Designing a minibinder against a Streptomyces chromate resistance protein

The starting design was a 63-residue minibinder whose first strand lay along the target's strands, while its other strands and a loop rested against the target's helical surface. Every binding outcome here was a prediction drawn from modelled structures of the complex, with nothing measured.

Target: MLTLSWTRVIARAADAERARVRARLWRALLHKAERPQEYVPAISGARILERYPDGFLREVRRGERVFLQRVTPEEAAGLITFRHLNTPDIAAIRNELREDPPGRFALTVTLTLTGARTDPAAAERELRSWDRDFALTVEAVTAALRAGLAGGAP

Starting design: MKYTVKEFTLSDEEDEDGDILGTGAYYLEDENGDNYAIEATAYKSADEPIPTLTFSPEIKKLN

In silico complex, binder last:
């Protein structure tokens, strides 16, 4: 099982504004989880199939592929987990909103891949491919979050 | 020698100029249960669309 993560600073806030900024960023991450097509250009559509007390099941269309994900937001932890149900190579994606040090908000996106690897050279080539493909998505999400804060919209 | 890849981590951050510098490691276990790391770096200048991921040629024994 392999994990890749990307961290981007999204915002800095004075002490008096920290709670408001966190709330805005959390709402934006929830909105992205429900309507990813508004953030990720490669996603052509999404819909929520079922809702649960702790999250929801979503269907996401990317080109000809349809992804089924169990989405679990945990607001206190600043964490949204996307568990893949029909993808043999991806176990999960995580979005983590972190504040460290206080007033410095960062988004960490984590990709967890399934299966064992016993050839380091082959694993390195696979990781380079995932990093290349995922970095563009991370940059797009980061830019959208920053723009939402700068525009003053909730 | 055969290895099992245990974990890869990479954490990158953007500096004030928009450059990204990431550091991480690739954790391995060999057939004897000994652990190793291969260090990784990612670098992107503000003018590039994605980081370049580079692995150290040196494998470091951890224990």

Binder F8 touched target L4 and L127, and binder D12 and E14 formed salt bridges with target R8 and R146. Along the helical surface, binder Y26, I50, P51, L53 and F55 met target residues from P120 to A135. Each round made one substitution in the binder's best version so far, called the baseline.

1. Y26M, in the second strand, made the modelled interaction much stronger and became the baseline. Tyrosine had hydrogen-bonded to the backbone of target P120 and E124. Methionine gave up those bonds but still touched both residues and A123, while binder F8 gained a backbone bond to target M1. A flexible nonpolar chain probably fitted this patch more easily than a bulky ring.

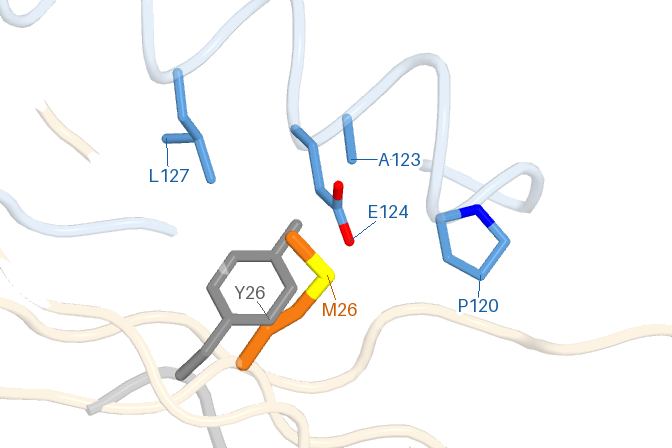
Y26M beside target P120, A123, E124 and L127, with the old side chain gray, the new one orange and target residues blue. Only one of the repeated predictions is pictured each time, with dashes for its possible hydrogen bonds; the description keeps to bonds found in a majority of the models.

2. F8T, in the first strand, was predicted to be severely damaging and was discarded. Threonine kept the backbone bonds to target M1 and T3 and the contact with L127, but lost L2 and L4. It was probably too small to fill the space among these leucines.

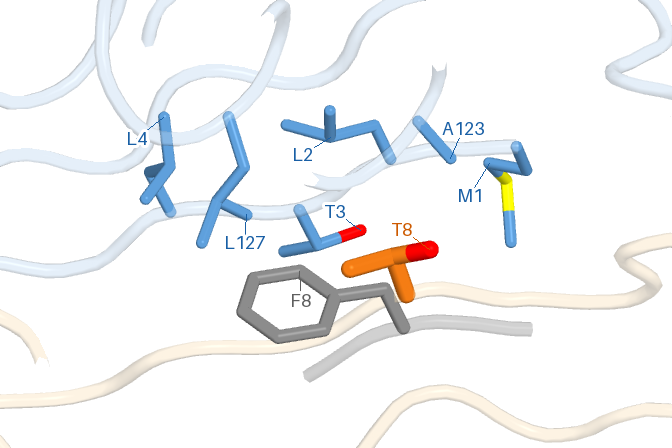
F8T with target M1, L2, T3, L4, A123 and L127.

3. With L53E, in the fourth strand, the modelled interface deteriorated sharply, so leucine stayed. It had lain against target L127, R128 and D131, whereas glutamate only grazed R128 and formed no salt bridge. The site apparently needed nonpolar cover despite its charged surroundings.

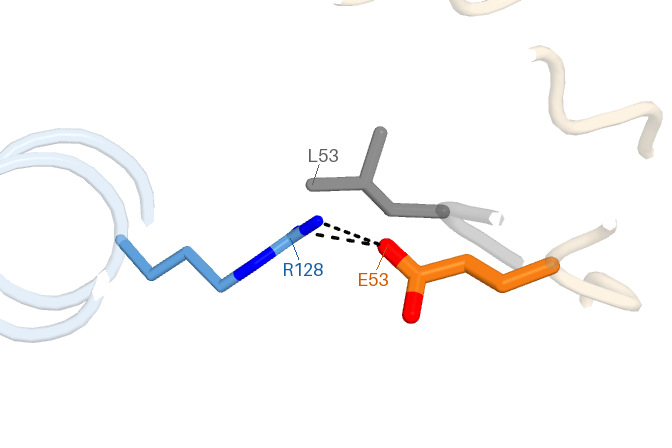
L53E near target R128, with the old binder superimposed on the new pose.

4. V5I, in the first strand, was predicted to be tolerated but brought no gain and was not kept. Both residues touched target R117 and bonded to it backbone to backbone. The added carbon found no new partner.

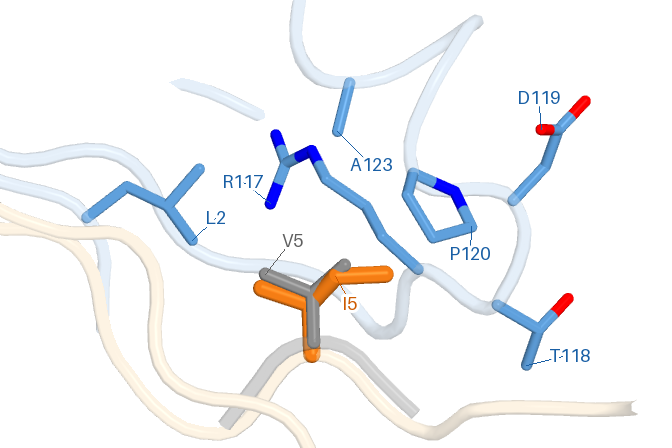
V5I among target L2, R117, T118, D119, P120 and A123.

5. F8Y left the modelled interaction about as strong, and the baseline stood. Tyrosine retained target L4 and L127, exchanged L2 for W6, and hydrogen-bonded to D131. Its backbone partners shifted from target M1 and T3 to T3 and S5. Keeping an aromatic ring seemed to matter more than these rearrangements.

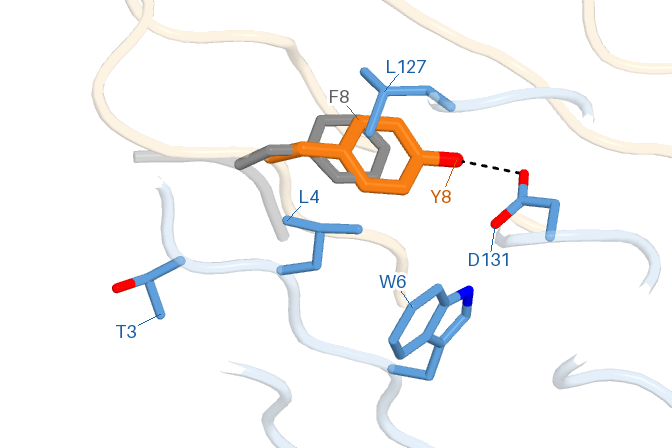
F8Y with target T3, L4, W6, L127 and D131, the old binder overlaid on the new pose.

6. D12I, in the first strand, was inferior by the score and was dropped. Isoleucine preserved the contact with target W6 and the backbone bond to T7, but lost the backbone bond to S5 and the salt bridge to R8. Binder E14 picked up R8 instead. A wholly nonpolar side chain may have suited this polar stretch poorly.

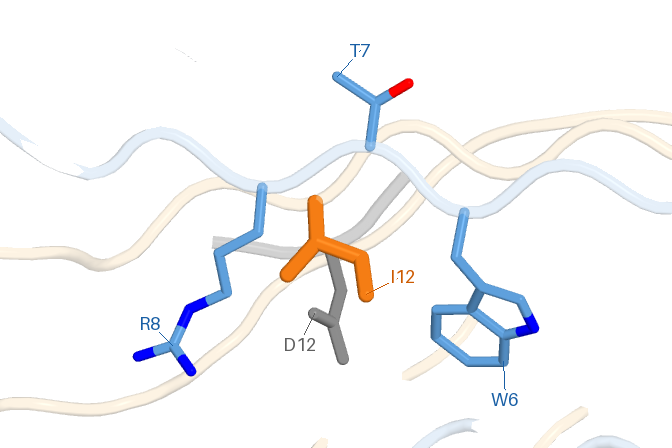
D12I beside target W6, T7 and R8, with the old binder superimposed on the new pose.

7. F55Y, in the fourth strand, made the modelled interaction much weaker and was rejected. Phenylalanine had touched target E124 and L127, but tyrosine held only E124, and binder M26 lost target A123 and E124. The added hydroxyl may have found no room in this closely fitted region.

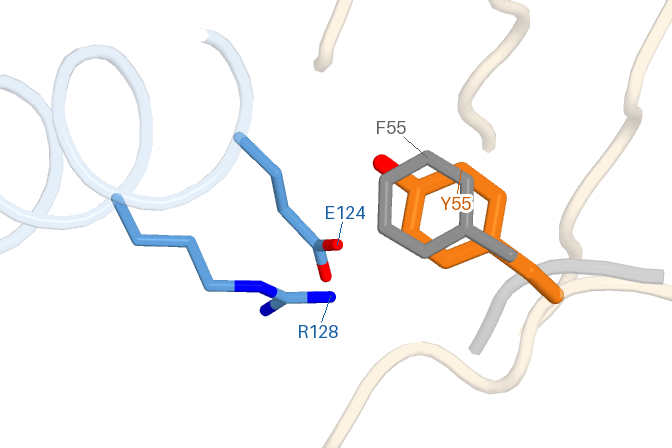
F55Y near target E124 and R128, the old binder overlaid on the new pose.

8. I38P, in the third strand, was computed to be highly unfavorable, and isoleucine was retained. It had only brushed target P120 and E124, and proline made no lasting contact. Proline lacks the amide hydrogen used in strand pairing, so it probably distorted the binder's own sheet. Consistent with this, binder F8 lost target L4, and M26 lost target A123 and E124.

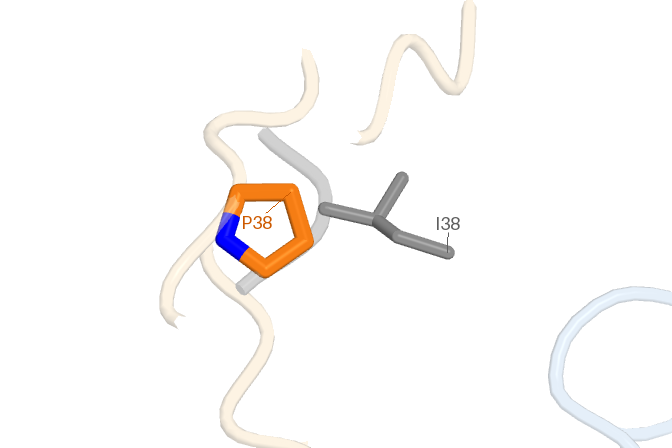
I38P, with no target residue close enough to be drawn.

9. I50M, in the loop before the fourth strand, was essentially neutral by the score and was not adopted. Methionine kept isoleucine's contacts with target R132 and L136 but lost A135. Either nonpolar shape seemed adequate here.

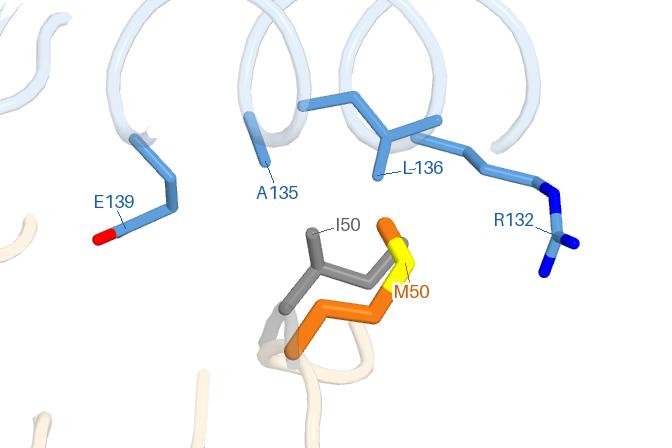
I50M with target R132, A135, L136 and E139.

10. F8N was far inferior by the score and was set aside. Phenylalanine had contacted target L2, L4 and L127, but the variant could not be placed reliably, so its contacts were unknown. A small polar amide was presumably a poor replacement for the ring.

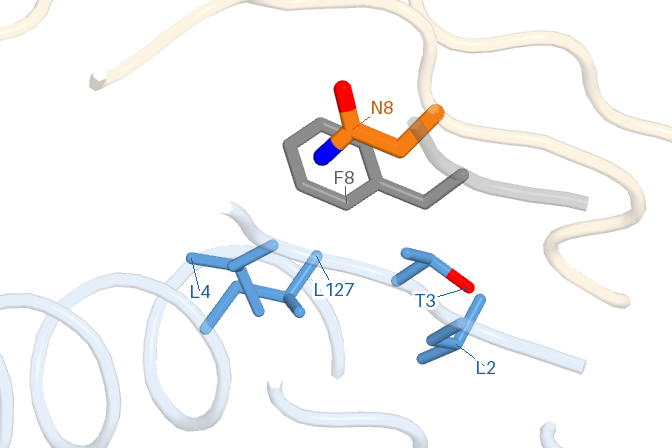
F8N near target L2, T3, L4 and L127, with the variant superimposed on the earlier design's pose.

11. After P51A, in the loop, the modelled interface neither improved nor deteriorated appreciably, and proline stayed. Proline had rested on target A135, while alanine merely skimmed D131. The ring therefore appeared dispensable.

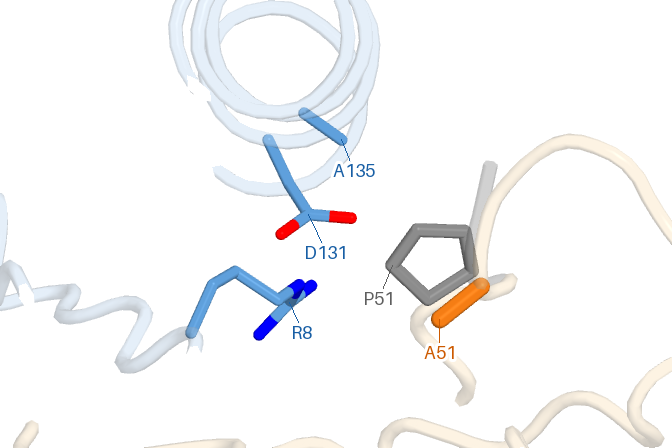
P51A with target R8, D131 and A135.

12. M26L was predicted to be tolerated, without displacing the baseline. Leucine made only light contact with methionine's partners, target P120, A123 and E124, and with L127. That it did about as well suggested that round 1 owed more to replacing tyrosine with an aliphatic residue than to methionine in particular.

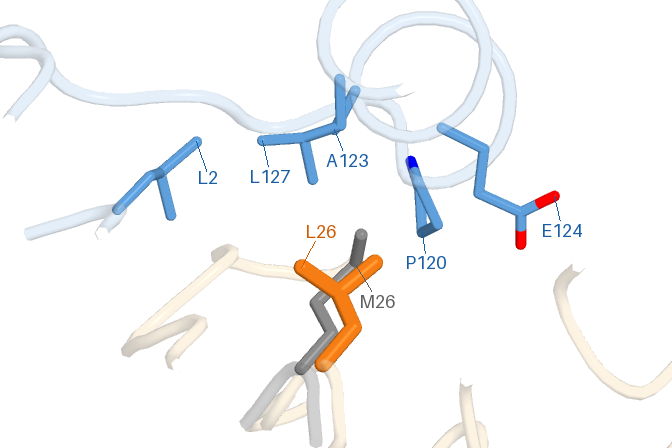
M26L among target L2, P120, A123, E124 and L127.

13. D12T was predicted to be advantageous and joined Y26M in the baseline. Threonine lost aspartate's salt bridge to target R8, its contact with W6 and its backbone bond to S5. It kept the backbone bond to T7 and added a side-chain hydrogen bond to that residue's backbone. The strand pairing also shifted, with binder K6 now bonding to target T3 and binder F8 to T3 and S5. Isoleucine has the same strand-favoring branch near the backbone yet had fared worse, so the hydroxyl probably made the difference.

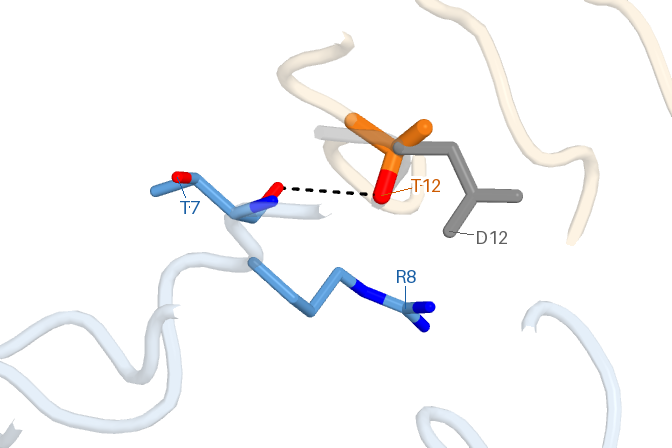
D12T beside target T7 and R8, the old binder overlaid on the new pose.

14. L53I weakened the modelled interaction and was not carried forward. Leucine had touched target L127, R128 and D131, with its backbone hydrogen-bonded to R128. Isoleucine kept only D131. Since the two residues are isomers, shape evidently mattered here as well as nonpolar character.

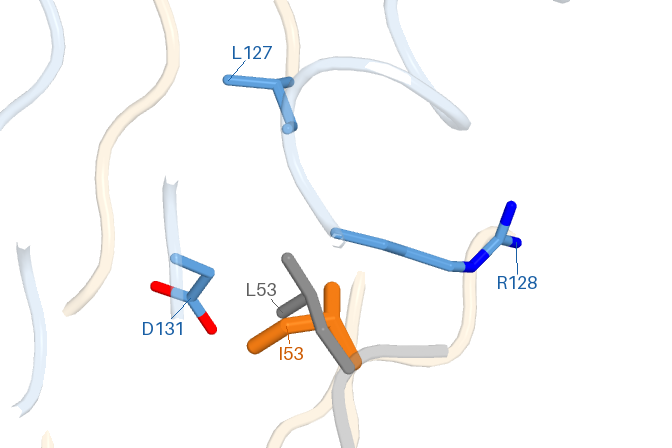
L53I with target L127, R128 and D131.

15. P51D was computed to be strongly unfavorable and was discarded. In place of proline's contact with target A135, it put a negative charge close to target D131. Because alanine had been tolerated, repulsion was a likelier cause than loss of the ring.

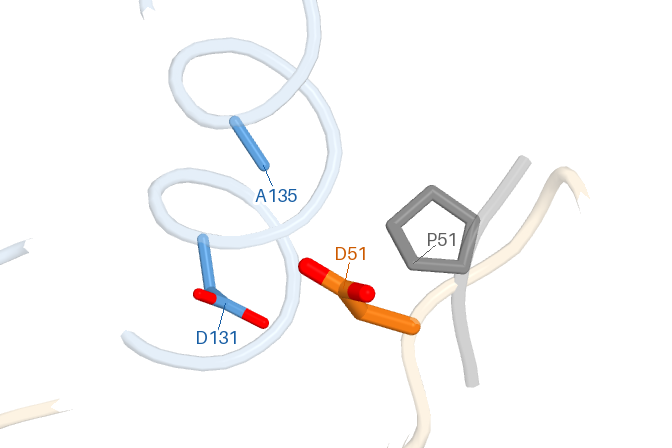
P51D near target D131 and A135.

16. When F8T was tried on the baseline containing T12, the modelled interface deteriorated greatly, and phenylalanine stayed. Threonine kept target L127 but traded L4 for L2. The binder shifted, moving this residue's backbone bonds from target T3 and S5 to M1 and T3. As in round 2, backbone pairing apparently could not compensate for the missing ring.

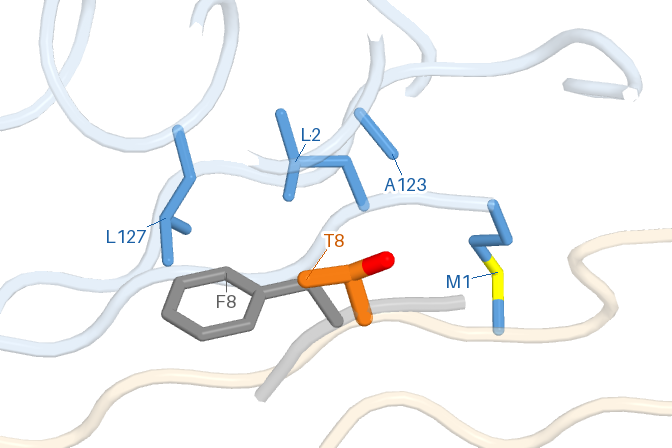
F8T with target M1, L2, A123 and L127, the old binder superimposed on the new pose.

17. A40I, in the third strand, was inferior by the score and was rejected. Neither residue touched the target consistently, although binder L53 lost target L127. The larger side chain may have crowded its neighbors, but the contacts did not establish a cause.

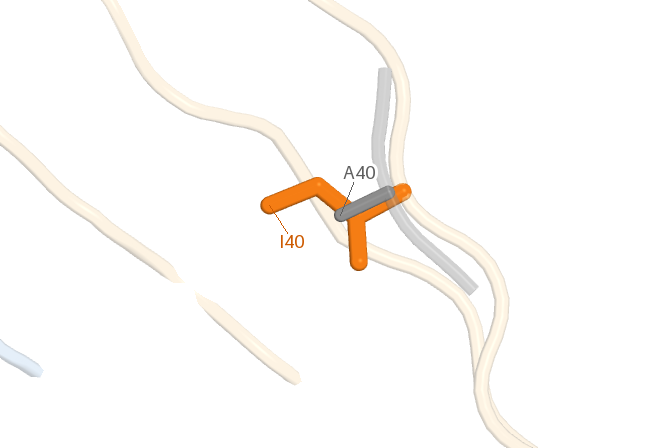
A40I, with no target residue near enough to be shown.

The best design overall carried Y26M and D12T. It was far superior to the start by the score, and its interface was modelled with confidence.

Final design: MKYTVKEFTLSTEEDEDGDILGTGAMYLEDENGDNYAIEATAYKSADEPIPTLTFSPEIKKLN

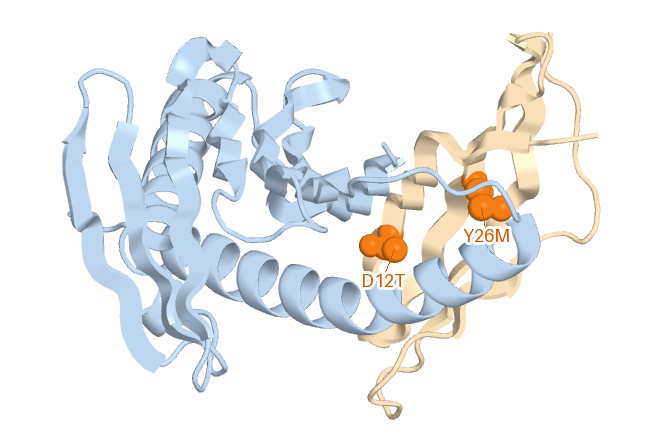
The whole final complex, with the target pale blue, the binder pale orange and the side chains that differ from the start as orange spheres.

Against this target, the predictions favored a binder strand paired with the backbone at target T3, S5 and T7, together with nonpolar side chains gathered around target L127. The binder needed an aromatic ring at position 8, leucine at 53 and phenylalanine at 55. Methionine or leucine suited position 26, and threonine was the best residue tried at 12. Positions 5, 50 and 51 accepted the nonpolar alternatives tested. Salt bridges from binder E13, E14 and K44 also featured in the final model, but those residues were never varied.

The predictions argued against small polar residues at binder position 8, tyrosine at 26 or 55, and isoleucine at 12 or 53. They also disfavored acidic residues at 51 and 53, near target D131, and proline at 38 or added bulk at 40, where the binder's own structure was probably at stake.